Scientist: A tryptophan in a target loop stands out among the many aromatic side chains at this site. The target is a methyltransferase type 11 domain-containing protein, and the binder is an 83-residue helical minibinder.

Target sequence: MKRDPLFSALLESAKTNFSGWDFSFISETGRMNSEPLSWSYGSTAFQLMQRAKSMLDMGTGGGEFLSMLQPFPSTIYATEGYAPNVPIARKKLEPLGVIVVEVTDDTALPFQDGQFDLIVNQHESYSASEVKRSLSTNGTFLTQQVGGLDCAELNEQFGTPLNSEFSSWSLETACSELRKSGFTILEAKEEFPLQRFYDVGSVVYYLQAIPWQIPEFTVDSYTEELYRIHEIILQKGYFDVKQHRFIIKANYEE

Starting binder: PRRRRGAFGGLQVKQEQIEFLAQFFVDMVRTAIENGPDDEQLERGRKFFLSHFNKFSPRAQKRVLRVIGIRLKPLFAEIAAAQ

Predicted structure:
Amino acid sequence: MKRDPLFSALLESAKTNFSGWDFSFISETGRMNSEPLSWSYGSTAFQLMQRAKSMLDMGTGGGEFLSMLQPFPSTIYATEGYAPNVPIARKKLEPLGVIVVEVTDDTALPFQDGQFDLIVNQHESYSASEVKRSLSTNGTFLTQQVGGLDCAELNEQFGTPLNSEFSSWSLETACSELRKSGFTILEAKEEFPLQRFYDVGSVVYYLQAIPWQIPEFTVDSYTEELYRIHEIILQKGYFDVKQHRFIIKANYEE
Amino acid sequence: PRRRRGAFGGLQVKQEQIEFLAQFFVDMVRTAIENGPDDEQLERGRKFFLSHFNKFSPRAQKRVLRVIGIRLKPLFAEIAAAQ
Repeated sequence: MKRDPLFSALLESAKTNFSGWDFSFISETGRMNSEPLSWSYGSTAFQLMQRAKSMLDMGTGGGEFLSMLQPFPSTIYATEGYAPNVPIARKKLEPLGVIVVEVTDDTALPFQDGQFDLIVNQHESYSASEVKRSLSTNGTFLTQQVGGLDCAELNEQFGTPLNSEFSSWSLETACSELRKSGFTILEAKEEFPLQRFYDVGSVVYYLQAIPWQIPEFTVDSYTEELYRIHEIILQKGYFDVKQHRFIIKANYEE
Repeated sequence: PRRRRGAFGGLQVKQEQIEFLAQFFVDMVRTAIENGPDDEQLERGRKFFLSHFNKFSPRAQKRVLRVIGIRLKPLFAEIAAAQ
């Protein structure tokens, strides 16, 4: 296949400017955009935090978003399981009075029964039974999740299957698991917002940062598929995928 | 089921910050409509909003304003229906 100079330049730029977790290279330049959700996880969490006495933030990442949600409850913990993020989260959050704990196994949380009246969770795996165990009576669990159909149009274009381990992950299956563990669902919403790519380099950047979308993705292995996406963008001006997002607010009852 | 990790976090953190700040503004507008423009919490909210908004890049500021516009429409429709 004959290479296009623009195509080659876009691929090289994605490699050269790749910084892992920092998507500002493609989001701050308008190379990729997404529709807003009809809800705000942050606003919902913020409102719950104002009434909480003891809370946990599961999967806080580098602590950037949690730090925005001040003031905090008097007792606040945050977990993170990705080793490079832990020191970043500690530096950001410990001066603010947050206790940061490294947790790599959500099926065995290092907390006592009933320790928290609020647990919040953004895009992080969880065990419903461990969340319930860690919550006090009448405690609240708030989670926003990435569903199994997320960005499936990439898999279609690349001729790769969705990950069968979580392709059924949805509002319905997550609510079912929570109910089976004894939760009452107070609020549940699910949406498929548009995510738009304006050049193939932004697609490469995304796939490098999100390796579970197409496992073992490399530019060399998928050059032909990337070129077809490039051609779609040249013709239409963009390449669109649908995100899969859901949010659940649930409480633990006796 | 397979875990979904915060490798996604960089992109989601910025988008989440934008959506939160926009909704915070819309909530202040609701408070002003329901309680009047002199409500004491509105001044604290204005300072909170500006302290974060002013740190965003010009592009992020435009995205906040765009989301505010999108979310104000259903707020005003709700208020009109309640009259």

Colleague: That tryptophan is the target's W212, beside the start of the binder's first helix. Every structure and binding effect here is a model prediction, not an experimental finding.

Scientist: Relative to the starting design, would L11→F + E16→H + Q23→S + F24→A be expected to raise or lower binding?

Colleague: Lower it, most likely. All four lie in helix 1. Histidine at 16 keeps the hydrogen bond to target Q122 but loses the one to Q144. Position 11 loses target Y206, and alanine at 24 no longer reaches target F46. A new bond from serine 23 to target S43 apparently cannot compensate, though no single substitution can be blamed.

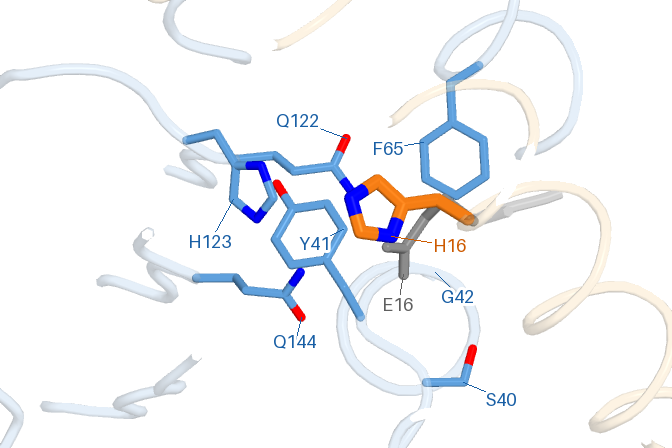
E16→H near target F65, Q122, H123 and Q144, with the old side chain gray, the new one orange and target residues blue. The close-ups each come from a single predicted structure, whose polar contacts are dashed; only those that persist from model to model count as bonds in the text.

Scientist: Where does E19→R stand relative to the running best?

Colleague: Behind it, in the predictions. The helix 1 glutamate rests on target P36 and hydrogen-bonds to the backbone of L37, whereas arginine merely touches L37. Binder E16 also trades its bond to target Q122 for one to S40, so the cost may extend along the helix.

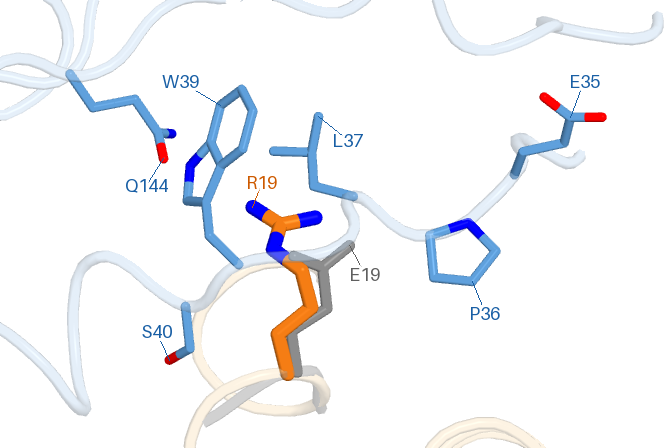
E19→R near target P36, L37 and S40.

Scientist: Does binding get worse or better with R2→Y?

Colleague: Most likely neither. In the binder's N-terminal loop, tyrosine keeps arginine's contact with target F166 and adds N163 and W212. Binder G10 loses its backbone bond to target W21, however, and the changes may cancel.

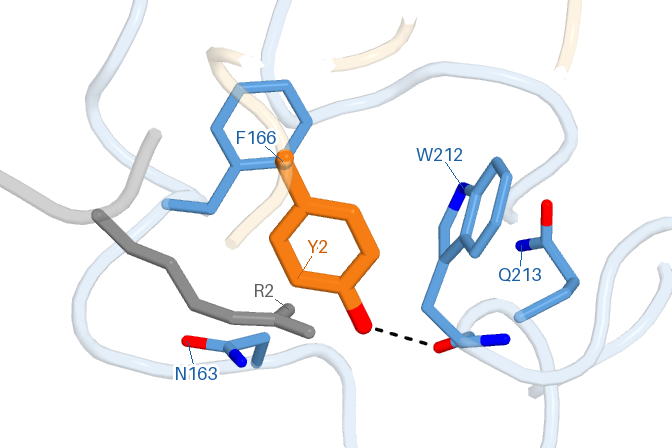
R2→Y near target N163, F166 and W212.

Scientist: R4→N + V13→I + Q15→S + F20→L: keep or toss?

Colleague: Toss; predicted binding worsens. In the N-terminal loop, arginine 4 bonds to the backbone of target V146 and lies against F166, while the shorter asparagine meets only W212. In helix 1, leucine 20 retains most of phenylalanine's pocket but misses target F46, and positions 13 and 15 have little contact to lose. The arginine is a plausible culprit, but it is not isolated.

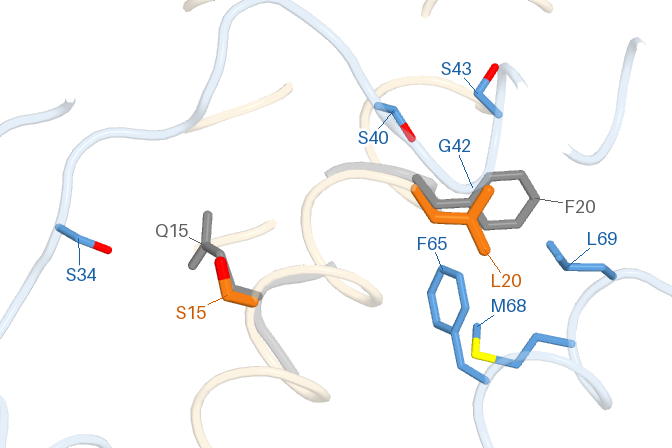
F20→L and Q15→S near target S34, G42, S43, F65, M68 and L69.

Scientist: Characterise the binding outcome of K14→H.

Colleague: Essentially unchanged, by prediction. This helix 1 lysine only grazes target E28, and histidine grazes S27 and E28. So peripheral a position probably offers little either way.

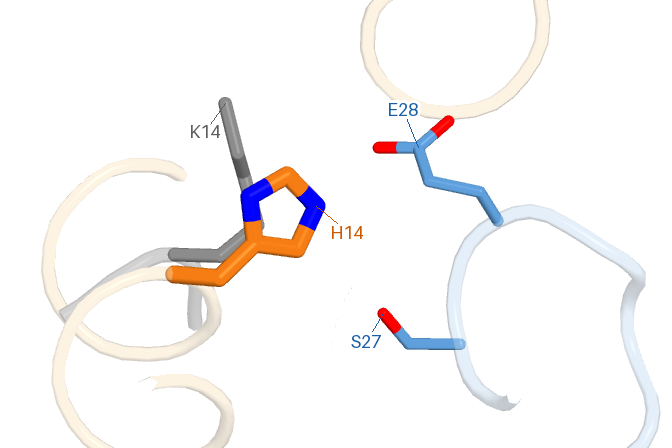
K14→H near target S27 and E28.

Scientist: Would you keep the F20→Y variant or drop it?

Colleague: Either way; computed binding hardly shifts, so phenylalanine stays. It sits among target G42, S43, F46, F65, M68 and L69. Tyrosine gives up F46 and M68 but holds the rest, suggesting that this largely hydrophobic pocket accepts either ring.

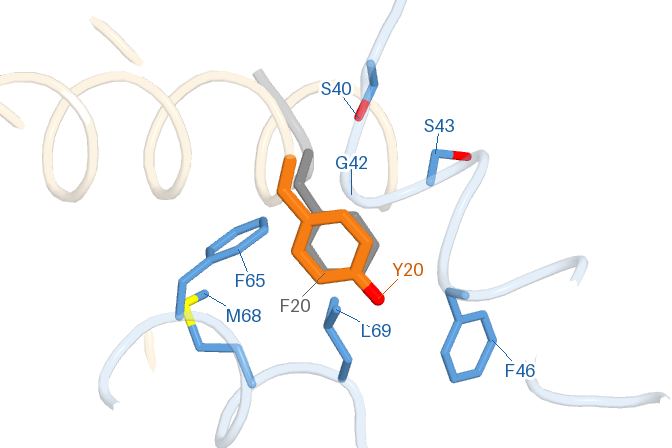
F20→Y near target G42, S43, F46, F65, M68 and L69.

Scientist: Should G6→L + E16→I + F20→I + R71→Y raise or lower binding?

Colleague: Lower it sharply, most likely. No reliable bound arrangement emerges, so the new contacts are unknown. Isoleucine cannot make the bonds from position 16 to target Q122 and Q144, and position 20 loses its ring. Helix 3 gives up the arginine that bonds to the backbone of target L37 and W39, while loop position 6 loses glycine's flexibility. Any of these could contribute.

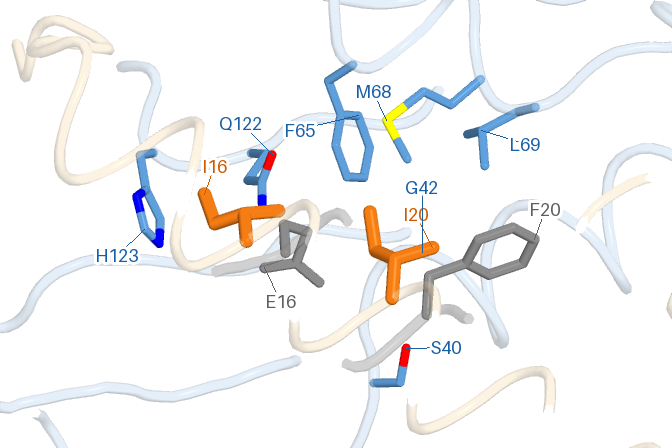
F20→I and E16→I with target F65, M68, L69 and Q122.

Scientist: How does D27→V compare with the running best?

Colleague: Level with it, as modelled. The helix 1 aspartate only brushes target Q47, and valine finds no lasting partner. The position seems to lie beyond the useful interface.

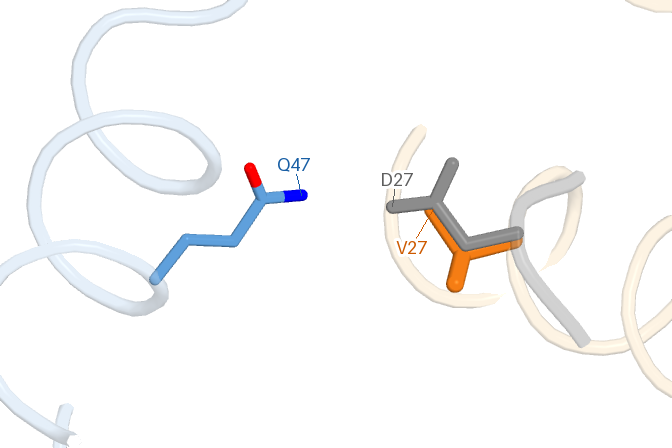
D27→V near target Q47.

Scientist: Is binding worse or better with A7→P + F8→W + Q12→E + A60→M?

Colleague: Most likely neither. In helix 1, glutamate 12 gains a salt bridge to target R245. Tryptophan 8 keeps target I210 and W212 but exchanges H123 and V146 for A209, and proline 7 moves from target W21 and W212 to Y82. Position 60, in helix 3, remains marginal. Gains and losses may offset each other.

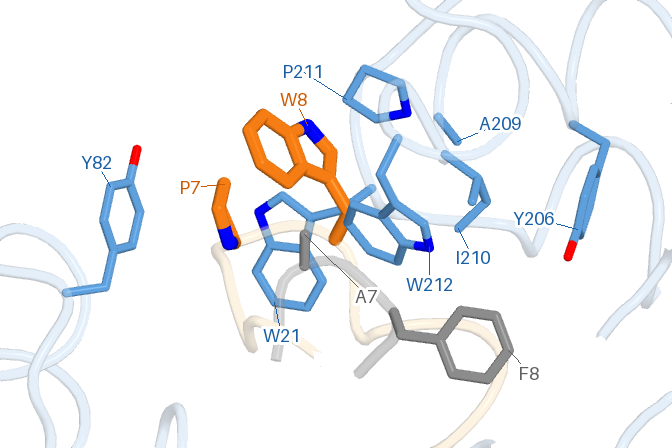
F8→W and A7→P near target W21, Y82, A209, I210 and W212.

Scientist: Keep or toss F48→Y?

Colleague: Either; predicted binding is about the same, and the starting design remains the running best. This helix 2 phenylalanine skims target M68 and Q70. Tyrosine adds a hydrogen bond to the M68 backbone, but a bond at the rim may do little more than replace one to water.

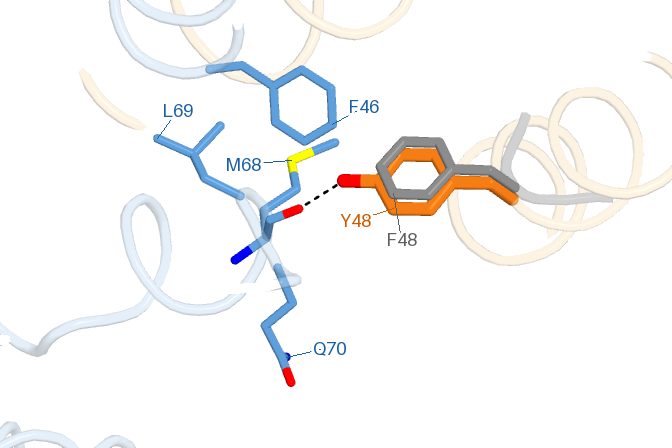
F48→Y near target M68 and Q70.

Scientist: What is the outcome of R2→I + R4→I + K14→N + H52→M?

Colleague: Impaired binding, the predictions say. Isoleucine 2 scarcely reaches target F166, and isoleucine 4 trades F166 and the V146 backbone bond for contact with W212. Position 14 stays peripheral, and methionine 52 in helix 2 preserves the contact with target M68. Losing R4 again accompanies a decline, which hints that its long, bond-donating side chain matters.

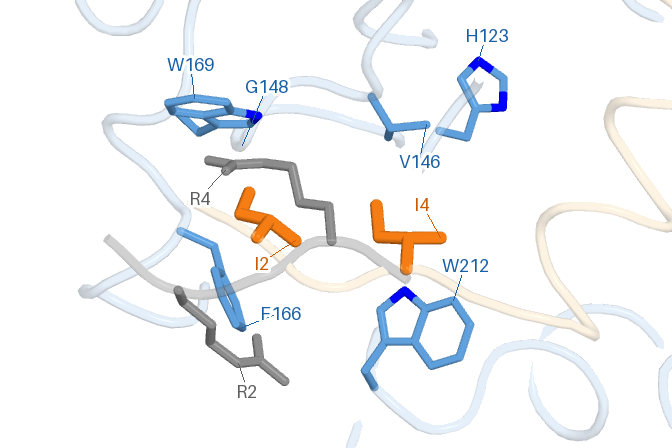
R2→I and R4→I near target V146, F166 and W212.

Scientist: Would you keep or drop R5→V?

Colleague: Either way; expected binding holds steady, so it is not carried forward. This loop position leaves the acidic target E124 for V146 and W212. Those suit a small hydrophobic side chain, so it looks like an even trade.

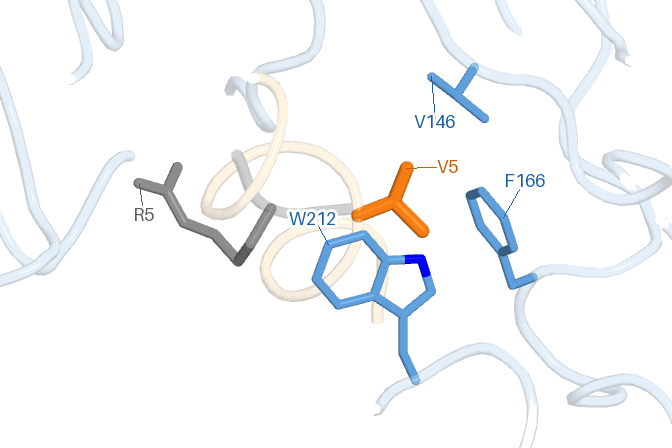
R5→V near target V146 and W212.

Scientist: Would A7→P + Q12→L + E16→D + R59→Y be expected to raise or lower binding?

Colleague: Raise it, most likely, and this variant becomes the running best. Aspartate 16 keeps the bonds to target Q122 and Q144 with a shorter, less flexible side chain. Leucine 12 offers target H123 a nonpolar neighbour, and proline 7 again meets target Y82. In helix 3, tyrosine 59 lies along target S27, E28 and G30, still bonding to N33. Binder K14 also gains a salt bridge to target E28, and binder R63 a bond to the target's S34 backbone. The credit belongs to the set.

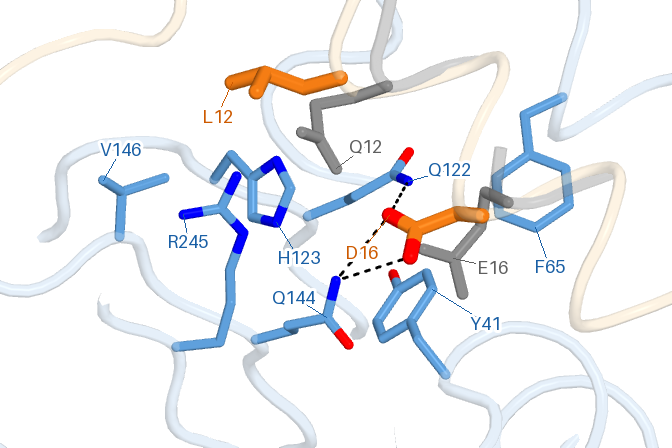
E16→D and Q12→L near target F65, Q122, H123 and Q144.

Scientist: On this background, where does E19→R stand?

Colleague: Ahead of the running best, by prediction, so it is carried forward. As before, arginine gives up target P36 and the L37 backbone bond while still touching L37. This time, binder R3 gains a salt bridge to target E124 and a bond to S125, and binder R4 bonds to the target's G59 backbone. The local contacts do not explain the reversal; it evidently depends on the rest of the binder.

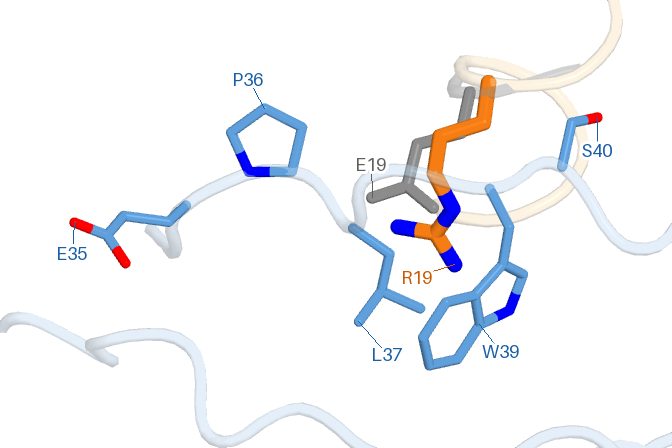
E19→R near target E35, P36 and L37.

Scientist: Does binding get worse or better with F8→Y + L11→S + K14→H + Y59→K?

Colleague: Much worse, most likely. The binder shifts on the target. Phenylalanine 8 nestles among target F23, V146, I210 and W212, whereas tyrosine meets only W21 and W212. Serine 11 offers target F23 less nonpolar surface, lysine 59 loses target S27 and G30, and position 14 stays marginal. Adding polarity to the hydrophobic patch is a plausible cause, though the effects cannot be separated.

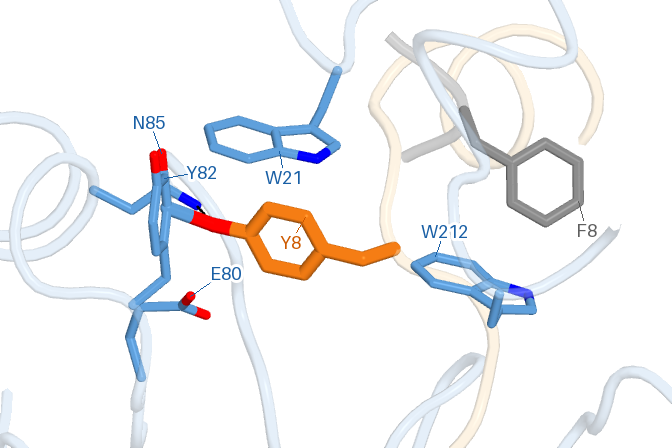
F8→Y near target W21, Y82 and W212.

Scientist: R2→Y on the current running best: keep or toss?

Colleague: Either; predicted binding is again much the same, so arginine stays. Here it touches target S125, F166 and W169 and makes a backbone bond with S125. Tyrosine only grazes S125, and binder R3 loses its links to target E124 and S125. These loop contacts may individually be worth little.

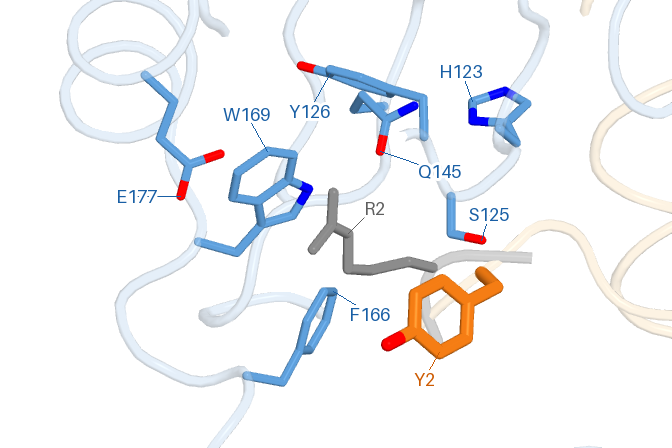
R2→Y near target S125, F166 and W169.

Scientist: Characterise the outcome of P1→G.

Colleague: Weaker predicted binding. The terminal proline rests on target F166, while glycine instead makes a backbone bond with target Y126. Binder R4 moves from target G59 back to V146 and F166. R3 loses its links too, but that costs nothing evident with R2→Y, so the missing proline ring and a looser loop are likelier explanations.

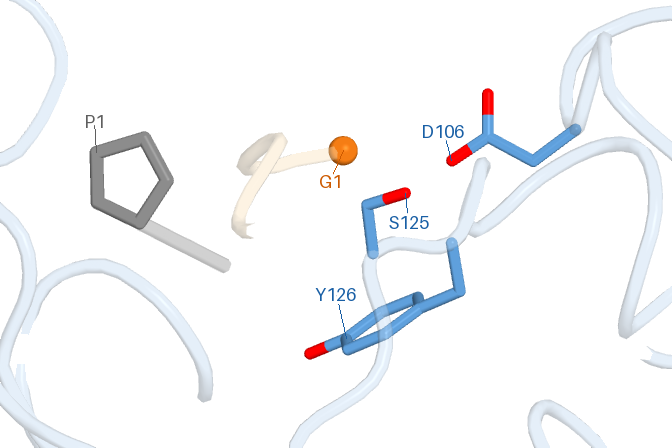
P1→G near target S125 and Y126.

Scientist: Would you keep the S57→T variant or drop it?

Colleague: Either way; modelled binding stays put, and so does serine. In the loop before helix 3, both residues hydrogen-bond to target E28, and the extra methyl seems immaterial.

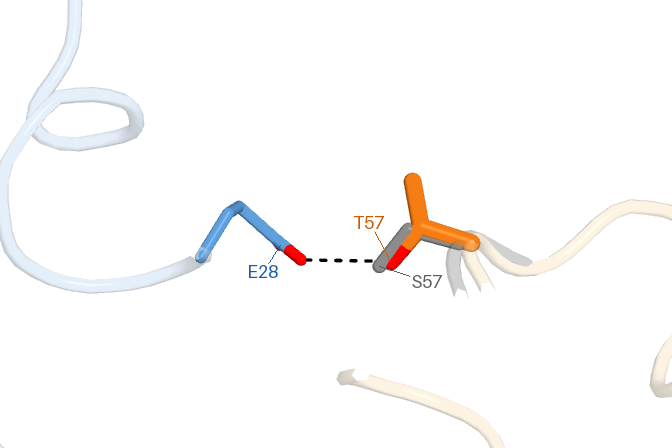
S57→T near target E28.

Scientist: Which design is best overall, and what does this target want?

Colleague: The best carries A7→P + Q12→L + E16→D + E19→R + R59→Y. It is predicted to bind better than the start, with a confidently modelled interface.

Final binder: PRRRRGPFGGLLVKQDQIRFLAQFFVDMVRTAIENGPDDEQLERGRKFFLSHFNKFSPYAQKRVLRVIGIRLKPLFAEIAAAQ

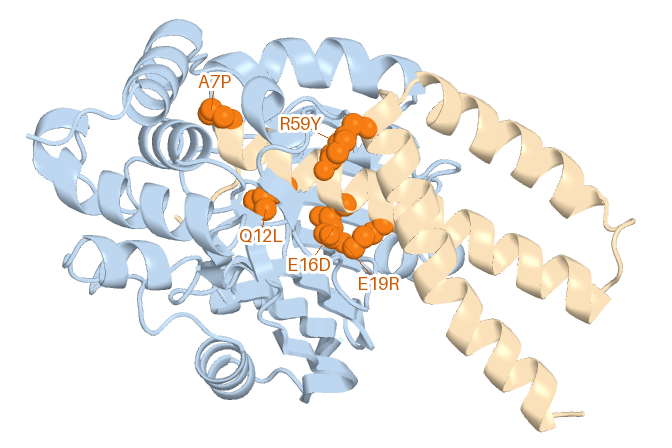
The whole final complex, with the target pale blue, the binder pale orange and side chains that differ from the start as orange spheres.

Colleague: The predictions favor a first helix with hydrophobic side chains at 8 and 11, for the patch formed by target F23, V146, I210 and W212. They favor a carboxylate at 16 for target Q122 and Q144, and an aromatic ring at 20 beside target F65 and L69. Proline 7, leucine 12, aspartate 16 and tyrosine 59 are supported as a group, and arginine 19 only in their company.

Around that helix, the predictions favor proline at 1, arginine at 4, and a hydroxyl at 57 for target E28, with arginine 71 retained against the target backbone at L37 and W39. Positions 2, 5, 14, 27 and 48 tolerate the single substitutions tried. Avoid glycine at 1, and be wary of combinations that make 8 and 11 polar or strip out the carboxylate at 16 and the ring at 20, since those bring the largest predicted losses.